# Nanobody replacements at the interface with a DUF1488 protein

The target is a DUF1488 family protein from Hyphomicrobiales; the sequence shown may be a single domain of it.

Target sequence: MSLSFPNQSRSYEEAGKRIRFIGHDGMFEIPFFAGSDLFPGVTSEAGYLRAFDDARVSVYKAARRAYSAGRKPVYVLTRVDFG

Starting nanobody (VHH, 121 residues): EVQLVESGGGLVQPGGSLTLSCAASGSLSKIFVVAWYRQAPGKKRELVAGISKSGSILYMDSVKGRFTISRDNAKNSVYLQMNSLRAEDTAVYYCTAVYIDDKRGDHTIYWGQGTLVTVSS

Modelled complex:
Amino acid sequence: MSLSFPNQSRSYEEAGKRIRFIGHDGMFEIPFFAGSDLFPGVTSEAGYLRAFDDARVSVYKAARRAYSAGRKPVYVLTRVDFG
Amino acid sequence: EVQLVESGGGLVQPGGSLTLSCAASGSLSKIFVVAWYRQAPGKKRELVAGISKSGSILYMDSVKGRFTISRDNAKNSVYLQMNSLRAEDTAVYYCTAVYIDDKRGDHTIYWGQGTLVTVSS
């Protein structure tokens, strides 16, 4: 079983201060969040989305590492996941 | 707020069958995924099967072909049909639900209290 990201959509909600994105294990959707603390110095929705888009390779790598480490109901990525 | 109550656990012989139920006291309409986890004595809790809001299903290899997960939205319930049970399936089974508020971008994880399944001759 391997994690992929065929759907590259992502969303940011102000109250959560997180970017949600979706990974796939086959057809099964896996929810991931990238916290705003991963993008220091950024203060706007557009800024966070751009920072996420610029860092996709690193974010997806961290997501795969977290997924490989164990199956969880939801993944909240932090600085330690970026290693 | 969602509360989850598991039922259907019990003692069964190898090769037997059980159906576990997970009844939700709140609306499942915002639930992103419902999953069954299990924990055998002395072992780490492990994923068994999950069903997403879209209806997509995931099974761990150890149960694929033997277990079937399903959802009944009218009853706010998720089921785990367990067939061809083996001694290694003995565990406390937990229902979990991931609530994601798309507007707020946050999440809540709900866990049931667990139901014991014992497979013994």
């Amino acid at each position: 079983m391997s994690l992929s990201f065929p759907n590259q959509s992502r969303s940011y909600e102000e109250a959560g201060k997180r970017i949600r994105f979706i990974g796939h294990d086959g057809m099964f959707e896996i929810p991931f969040f990238a916290g705003s603390d991963l993008f220091p110095g950024v203060t706007s929705e557009a800024g966070y989305l751009r920072a996420f888009d610029d860092a996709r390779v690193s974010v997806y790598k961290a997501a795969r590492r977290a997924y490989s480490a164990g199956r969880k109901p939801v993944y909240v990525l932090t600085r330690v996941d970026f290693g | 707020e969602v509360q989850l109550v598991e039922s259907g656990g019990g003692l069964v012989q190898p090769g037997g069958s059980l159906t576990l139920s997970c009844a939700a006291s709140g609306s499942l309409s915002k639930i992103f995924v419902v999953a069954w986890y299990r924990q055998a004595p002395g072992k780490k809790r492990e994923l068994v099967a999950g069903i997403s809001k879209s209806g997509s299903i995931l099974y761990m290899d150890s149960v694929k072909g033997r277990f079937t997960i399903s959802r009944d939205n009218a009853k706010n319930s998720v089921y785990l049909q367990m067939n061809s049970l083996r001694a290694e399936d003995t565990a406390v089974y937990y229902c979990t639900a991931v609530y994601i508020d798309d507007k707020r971008g946050d999440h809540t994880i709900y866990w049931g209290q667990g139901t014991l399944v014992t497979v013994s001759s």

The site consists mainly of strands and adjoining loops. Target Phe28, Pro31, Phe33, Pro73 and Val74 offer nonpolar surface, while Arg18, Arg20 and Glu29 offer charged groups. All structures and binding outcomes here are predictions, with no experimental measurement behind them. Each mutant is built on and compared with the incumbent, the best design so far.

## 1. p.Val33Gln

Binder Val33, in CDR1, rests against target Phe28. As a variant of the starting design, p.Val33Gln is predicted to be a stronger binder. Glutamine keeps that contact and adds a hydrogen bond to the backbone of target Glu29, which probably explains the gain, since valine's side chain cannot form one. This mutant becomes the incumbent.

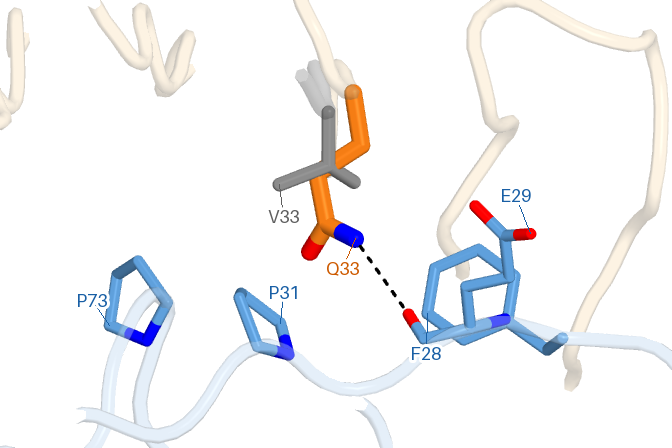
Binder p.Val33Gln, with the old side chain in gray, the new one in orange, and target Phe28, Glu29, Pro31 and Pro73 in blue. Throughout, dashed lines are the polar contacts of just the one model drawn; the text counts only contacts that most of the models share.

## 2. p.Gly105Asn

Binder Gly105, in CDR3, only grazes target Glu13 and Arg18. The binder is modified through p.Gly105Asn, and its predicted affinity rises. Asparagine hydrogen-bonds to the backbones of target Ser11 and Arg18 and lies against Glu13 and Phe33. Nearby, binder Arg104 reaches target Ala15, and binder Asp106 forms a salt bridge with target Arg18. The amide appears to anchor CDR3 to the target's strands. The replacement is carried forward.

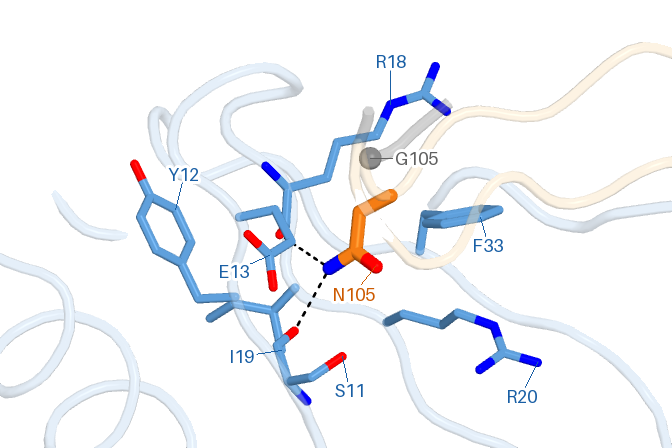
Binder p.Gly105Asn with target Ser11, Glu13, Arg18, Arg20 and Phe33.

## 3. p.Asp102Thr

Binder Asp102, in CDR3, forms a salt bridge with target Arg20. The computed effect of p.Asp102Thr is to improve binding. Threonine leans on that arginine without pairing charges. Target Arg20 also gains a hydrogen bond from binder Asn105 and loses contact with binder Ile100. The new arrangement may be worth more than a salt bridge that competes with water. This replacement is also kept.

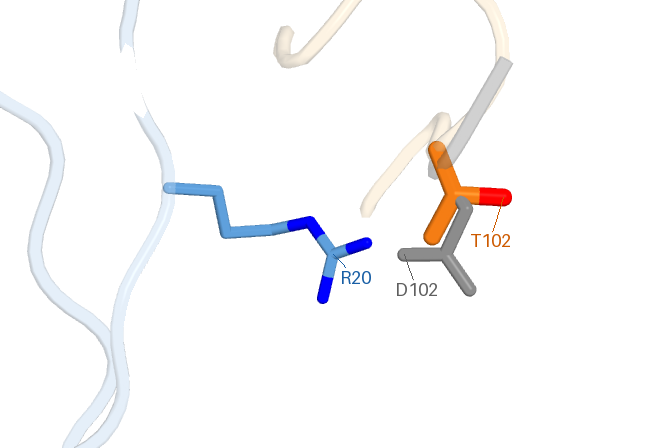
Binder p.Asp102Thr beside target Arg20.

## 4. p.Arg104Tyr

Binder Arg104, in CDR3, touches target Ala15 and shares a backbone-to-backbone hydrogen bond with target Gly16. As a variant of the incumbent, p.Arg104Tyr is predicted to be a weaker binder, and it is dropped. Tyrosine keeps both interactions, but packing is lost between binder Leu58 and target Asp25 and between binder Asn105 and target Arg20. The cost may therefore be indirect.

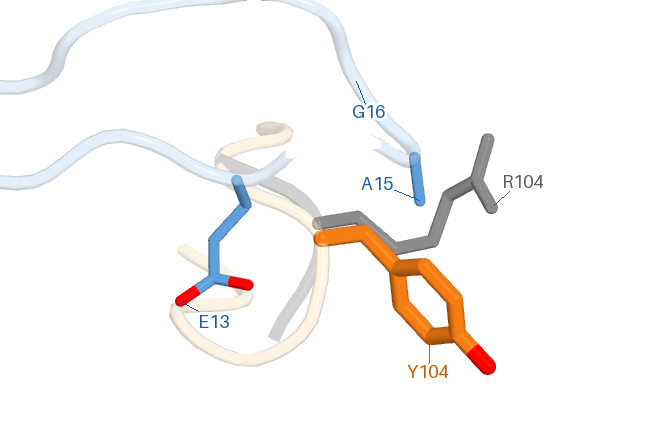
Binder p.Arg104Tyr with target Glu13, Ala15 and Gly16.

## 5. p.Asn105Gly

Binder Asn105 hydrogen-bonds to target Arg20 and the Ser11 and Arg18 backbones, and fits against Glu13, Arg18, Arg20 and Phe33. With p.Asn105Gly, modelled affinity falls sharply, so asparagine stays. Glycine only brushes the target, and binder Arg104 loses target Ala15. This reversal supports the idea that the asparagine side chain anchors the loop.

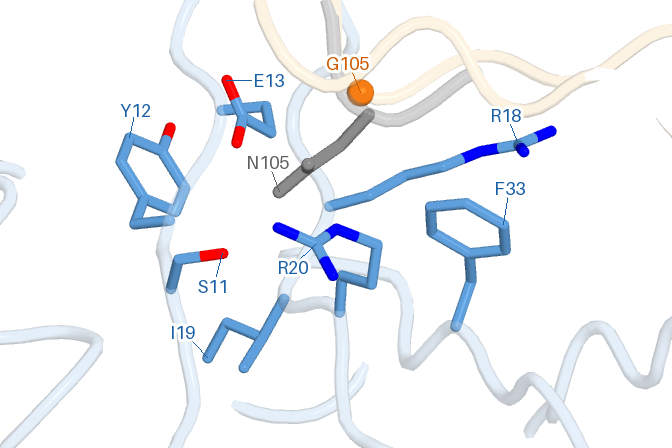
Binder p.Asn105Gly with target Ser11, Glu13, Arg18, Arg20 and Phe33.

## 6. p.Asn105Ile

Here binder Asn105, with its bonds to target Ser11, Arg18 and Arg20, gives way to a nonpolar residue of similar size. What p.Asn105Ile does to predicted binding is reduce it greatly. Isoleucine contacts target Ser11, Tyr12, Glu13, Arg20 and Phe33 but makes no hydrogen bonds. Filling the space apparently cannot substitute for satisfying the polar groups around it. The incumbent stands.

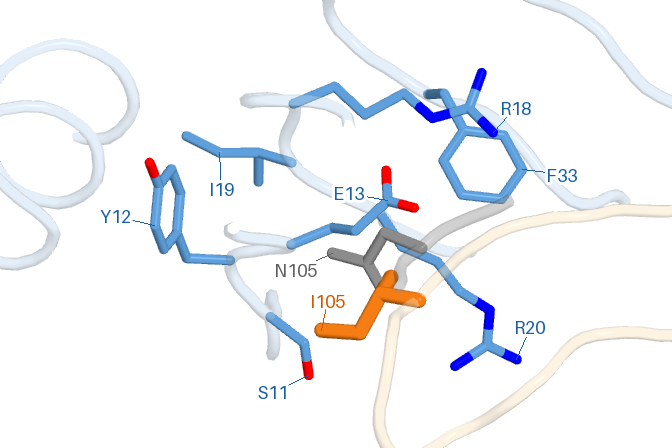
Binder p.Asn105Ile with target Ser11, Tyr12, Glu13, Arg20 and Phe33.

## 7. p.His107Met

Binder His107, in CDR3, sits against target Phe33 and Val74. The p.His107Met mutant is predicted to be a far weaker binder than the incumbent and is set aside. Its modelled placement is too uncertain for contacts to explain the result. A flat ring may suit this patch better than a flexible chain, but that is conjecture.

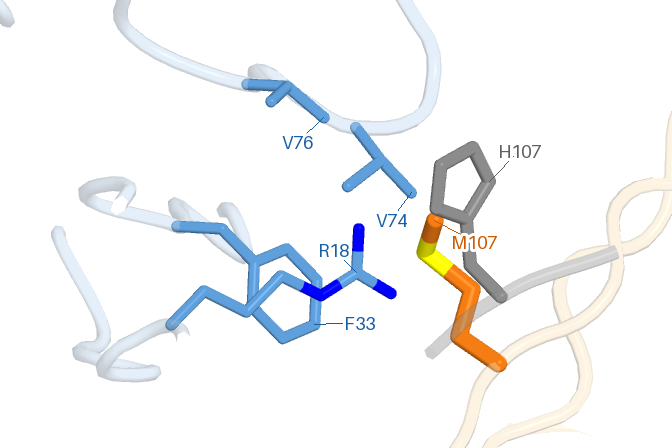
Binder p.His107Met with target Arg18, Phe33, Val74 and Val76.

## 8. p.Arg104Glu

Binder Arg104 contacts target Ala15 and the Gly16 backbone. Its charge is reversed through p.Arg104Glu, and computed affinity falls. Both local interactions survive, but binder Ile100 trades target Pro31 for Phe33, and binder Asn105 no longer presses against target Arg20. Repulsion from nearby target Glu13 could contribute, although neutral tyrosine also fares worse, suggesting that arginine itself helps position the loop. Arginine is retained.

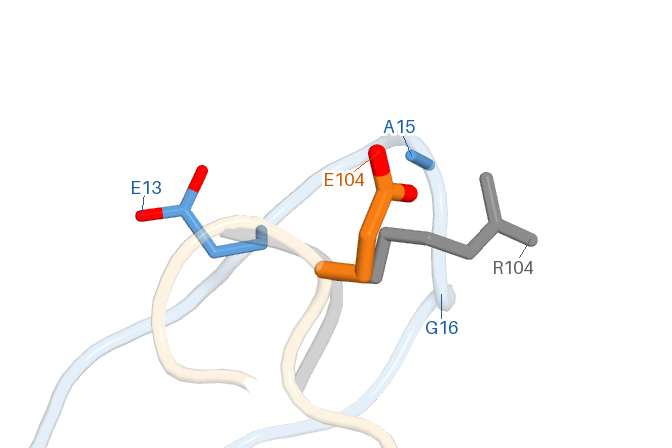
Binder p.Arg104Glu with target Glu13, Ala15 and Gly16.

## 9. p.Asn105Arg

Binder Asn105 holds its compact amide among target Ser11, Arg18 and Arg20. Relative to the incumbent, p.Asn105Arg is expected to reduce binding severely. The new arginine forms a salt bridge with target Glu45 but gives up all of asparagine's contacts. It is probably too long for this spot and poorly suited to lying beside two target arginines. The mutant is discarded.

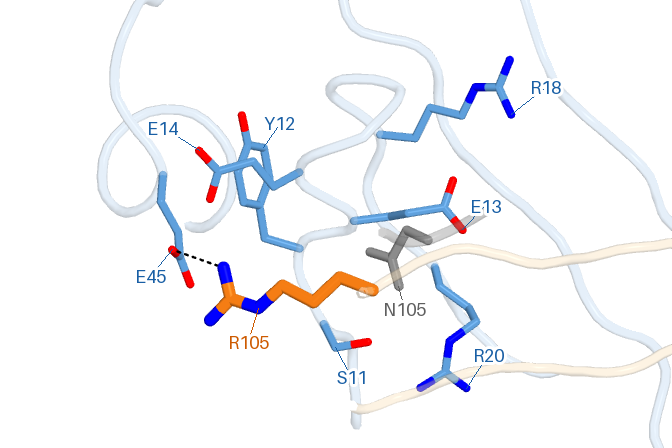
Binder p.Asn105Arg with target Ser11, Glu13, Arg18, Arg20 and Glu45.

## 10. p.Gln33Tyr

Binder Gln33 touches target Phe28 and bonds to the Glu29 backbone. As a variant of the incumbent, p.Gln33Tyr is a weaker binder in the prediction. The ring contacts target Phe28, Pro31 and Pro73, and the hydrogen bond moves to the Pro73 backbone. Broader contact seemingly does not repay the lost bond to Glu29, which valine also lacks. Glutamine stays.

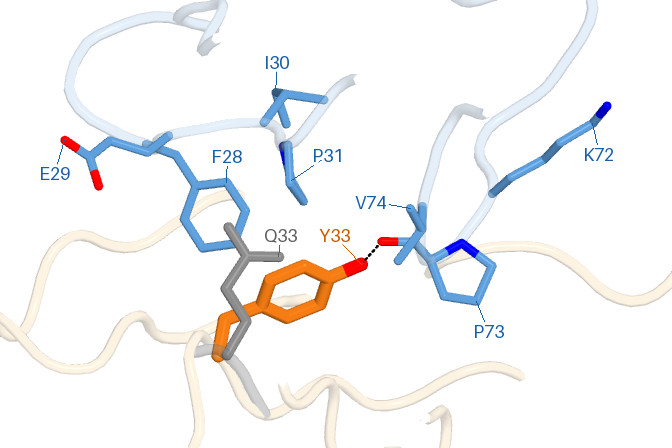
Binder p.Gln33Tyr with target Phe28, Glu29, Pro31 and Pro73.

## 11. p.Phe32Tyr

Binder Phe32, in CDR1, lies across target Ile22, Glu29 and Pro31. A hydroxyl is added through p.Phe32Tyr, and predicted affinity holds steady. Tyrosine stays on target Pro31 and hydrogen-bonds to Glu29, but loses packing against Ile22 and Glu29. The polar gain and packing loss may roughly cancel. The incumbent keeps phenylalanine.

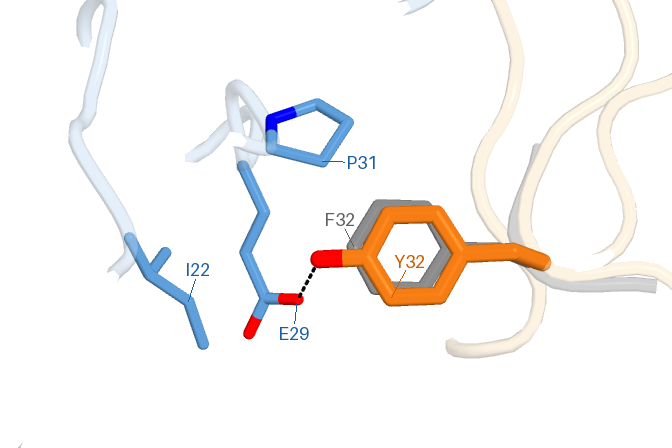
Binder p.Phe32Tyr with target Ile22, Glu29 and Pro31.

## 12. p.Lys103Arg

Binder Lys103, in CDR3, makes only glancing contact with target Glu13 and Ala15. What p.Lys103Arg does to modelled binding is essentially nothing. Arginine scarcely reaches target Glu13, so a replacement that preserves charge at the interface's edge presumably has little to alter. Lysine remains.

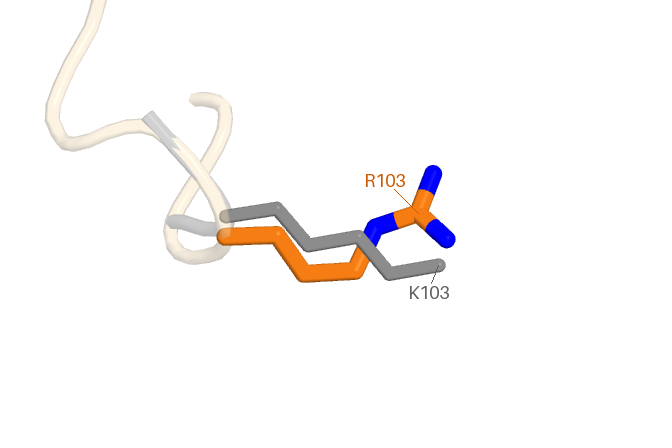
Binder p.Lys103Arg, with no target residue near enough to be drawn.

## 13. p.Ser56Ile

Binder Ser56, in CDR2, touches target Met27 and Phe28 and hydrogen-bonds to the Met27 backbone. The p.Ser56Ile mutant is predicted to bind about as well as the incumbent. Isoleucine contacts both residues without the hydrogen bond, and binder Ser52 loses target Phe28. Added nonpolar surface against these two hydrophobic residues may offset the losses. The replacement is not carried forward.

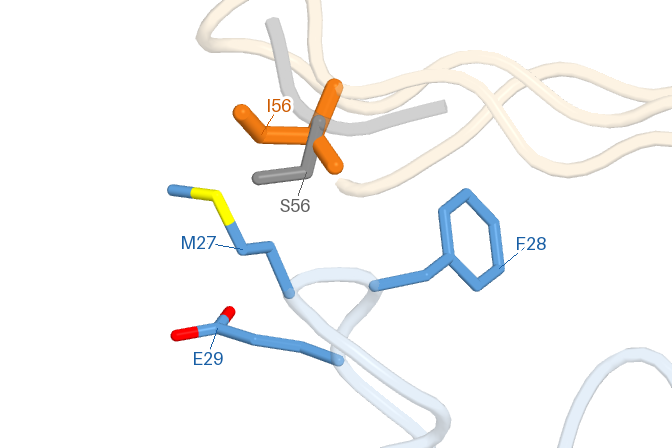
Binder p.Ser56Ile with target Met27, Phe28 and Glu29.

## 14. p.Gly50Tyr

Binder Gly50, in CDR2, has only marginal contact with target Phe28. The binder is modified through p.Gly50Tyr, and its computed affinity falls steeply. Tyrosine meets target Phe28 and bonds to the Lys72 backbone, while binder Gln33 and Tyr37 gain bonds to the backbones of target Pro73 and Arg71, respectively. However, the bonds from binder Gln33 to target Glu29 and from binder Ser56 to target Met27 disappear. The bulky ring likely shifts how the binder sits around target Phe28. Glycine is kept.

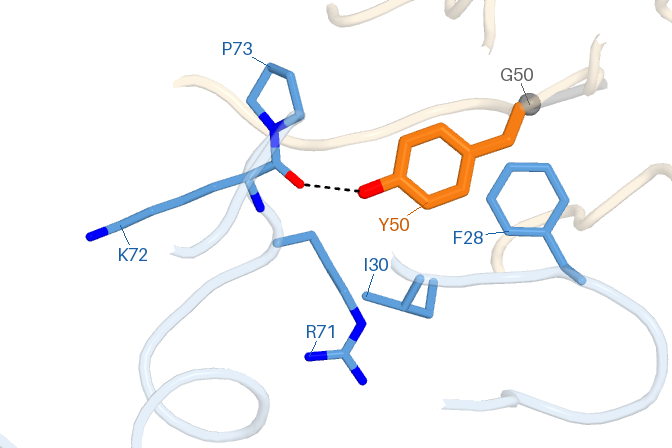
Binder p.Gly50Tyr with target Phe28, Arg71, Lys72 and Pro73.

## 15. p.Asn105Gln

Binder Asn105 bridges the backbones of target Ser11 and Arg18 and also bonds to Arg20. The predicted effect of p.Asn105Gln, which adds one methylene, is to reduce binding. Glutamine still hydrogen-bonds to target Ser11 and Arg20 but misses the Arg18 backbone. Preserving part of the network may explain why it costs less than glycine, isoleucine or arginine. The incumbent is unchanged.

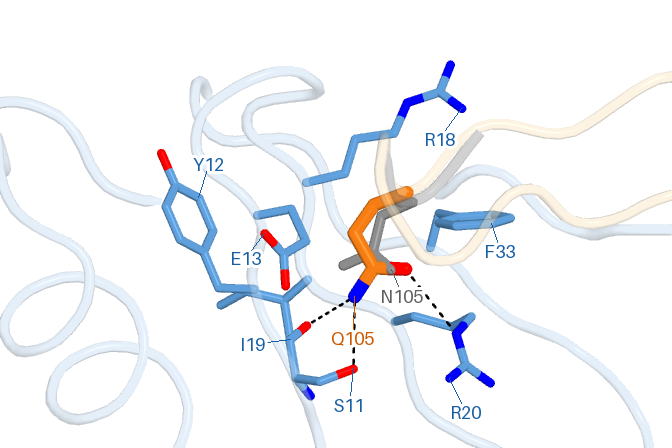
Binder p.Asn105Gln with target Ser11, Tyr12, Glu13, Arg18, Arg20 and Phe33.

## 16. p.Thr102Trp

Binder Thr102 rests on target Arg20. As a variant of the incumbent, p.Thr102Trp is expected to be a weaker binder. Tryptophan also lies against target Arg20, but binder Asn105 loses its packing there, and binder Arg104 loses target Ala15. The large ring probably disturbs its neighbors in CDR3. Threonine stays.

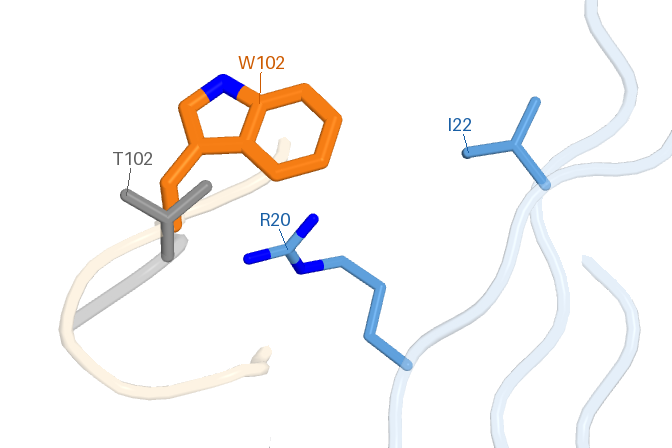
Binder p.Thr102Trp with target Arg20 and Ile22.

## The best design and what the target wants

The best design is mutant 3, p.Val33Gln/p.Asp102Thr/p.Gly105Asn relative to the start. It is predicted to bind far better than the starting nanobody, and its interface is modelled with confidence.

Final sequence: EVQLVESGGGLVQPGGSLTLSCAASGSLSKIFQVAWYRQAPGKKRELVAGISKSGSILYMDSVKGRFTISRDNAKNSVYLQMNSLRAEDTAVYYCTAVYIDTKRNDHTIYWGQGTLVTVSS

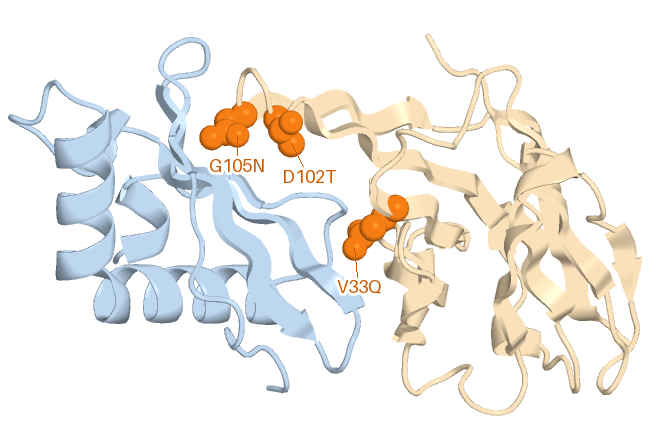
The final complex, with the target in pale blue, the binder in pale orange and the side chains that differ from the start as orange spheres.

The predictions favor amides of suitable length that reach the target's backbone: binder Asn105 for target Ser11 and Arg18, and binder Gln33 for target Glu29. In CDR3 they also prefer small, neutral Thr102 against target Arg20, Arg104 beside target Ala15 and, for less certain reasons, His107 against target Phe33 and Val74.

Nonpolar contacts surround these anchors. Binder Phe32 and Ile100 cover target Pro31, binder Leu58 meets target Phe28, and binder Tyr37, Val98, Ile109 and Trp111 gather around target Pro73. Of these, only position 32 is varied, and it accepts either phenylalanine or tyrosine. Isoleucine at binder position 56 and arginine at 103 are likewise tolerated without predicted gain.

The predictions argue against large rings at binder positions 33, 50 and 102, tyrosine or glutamate at 104, methionine at 107, and every alternative tried to Asn105. They favor preserving the hydrogen bonds to the target's strand backbones over trading them for extra packing or a new salt bridge.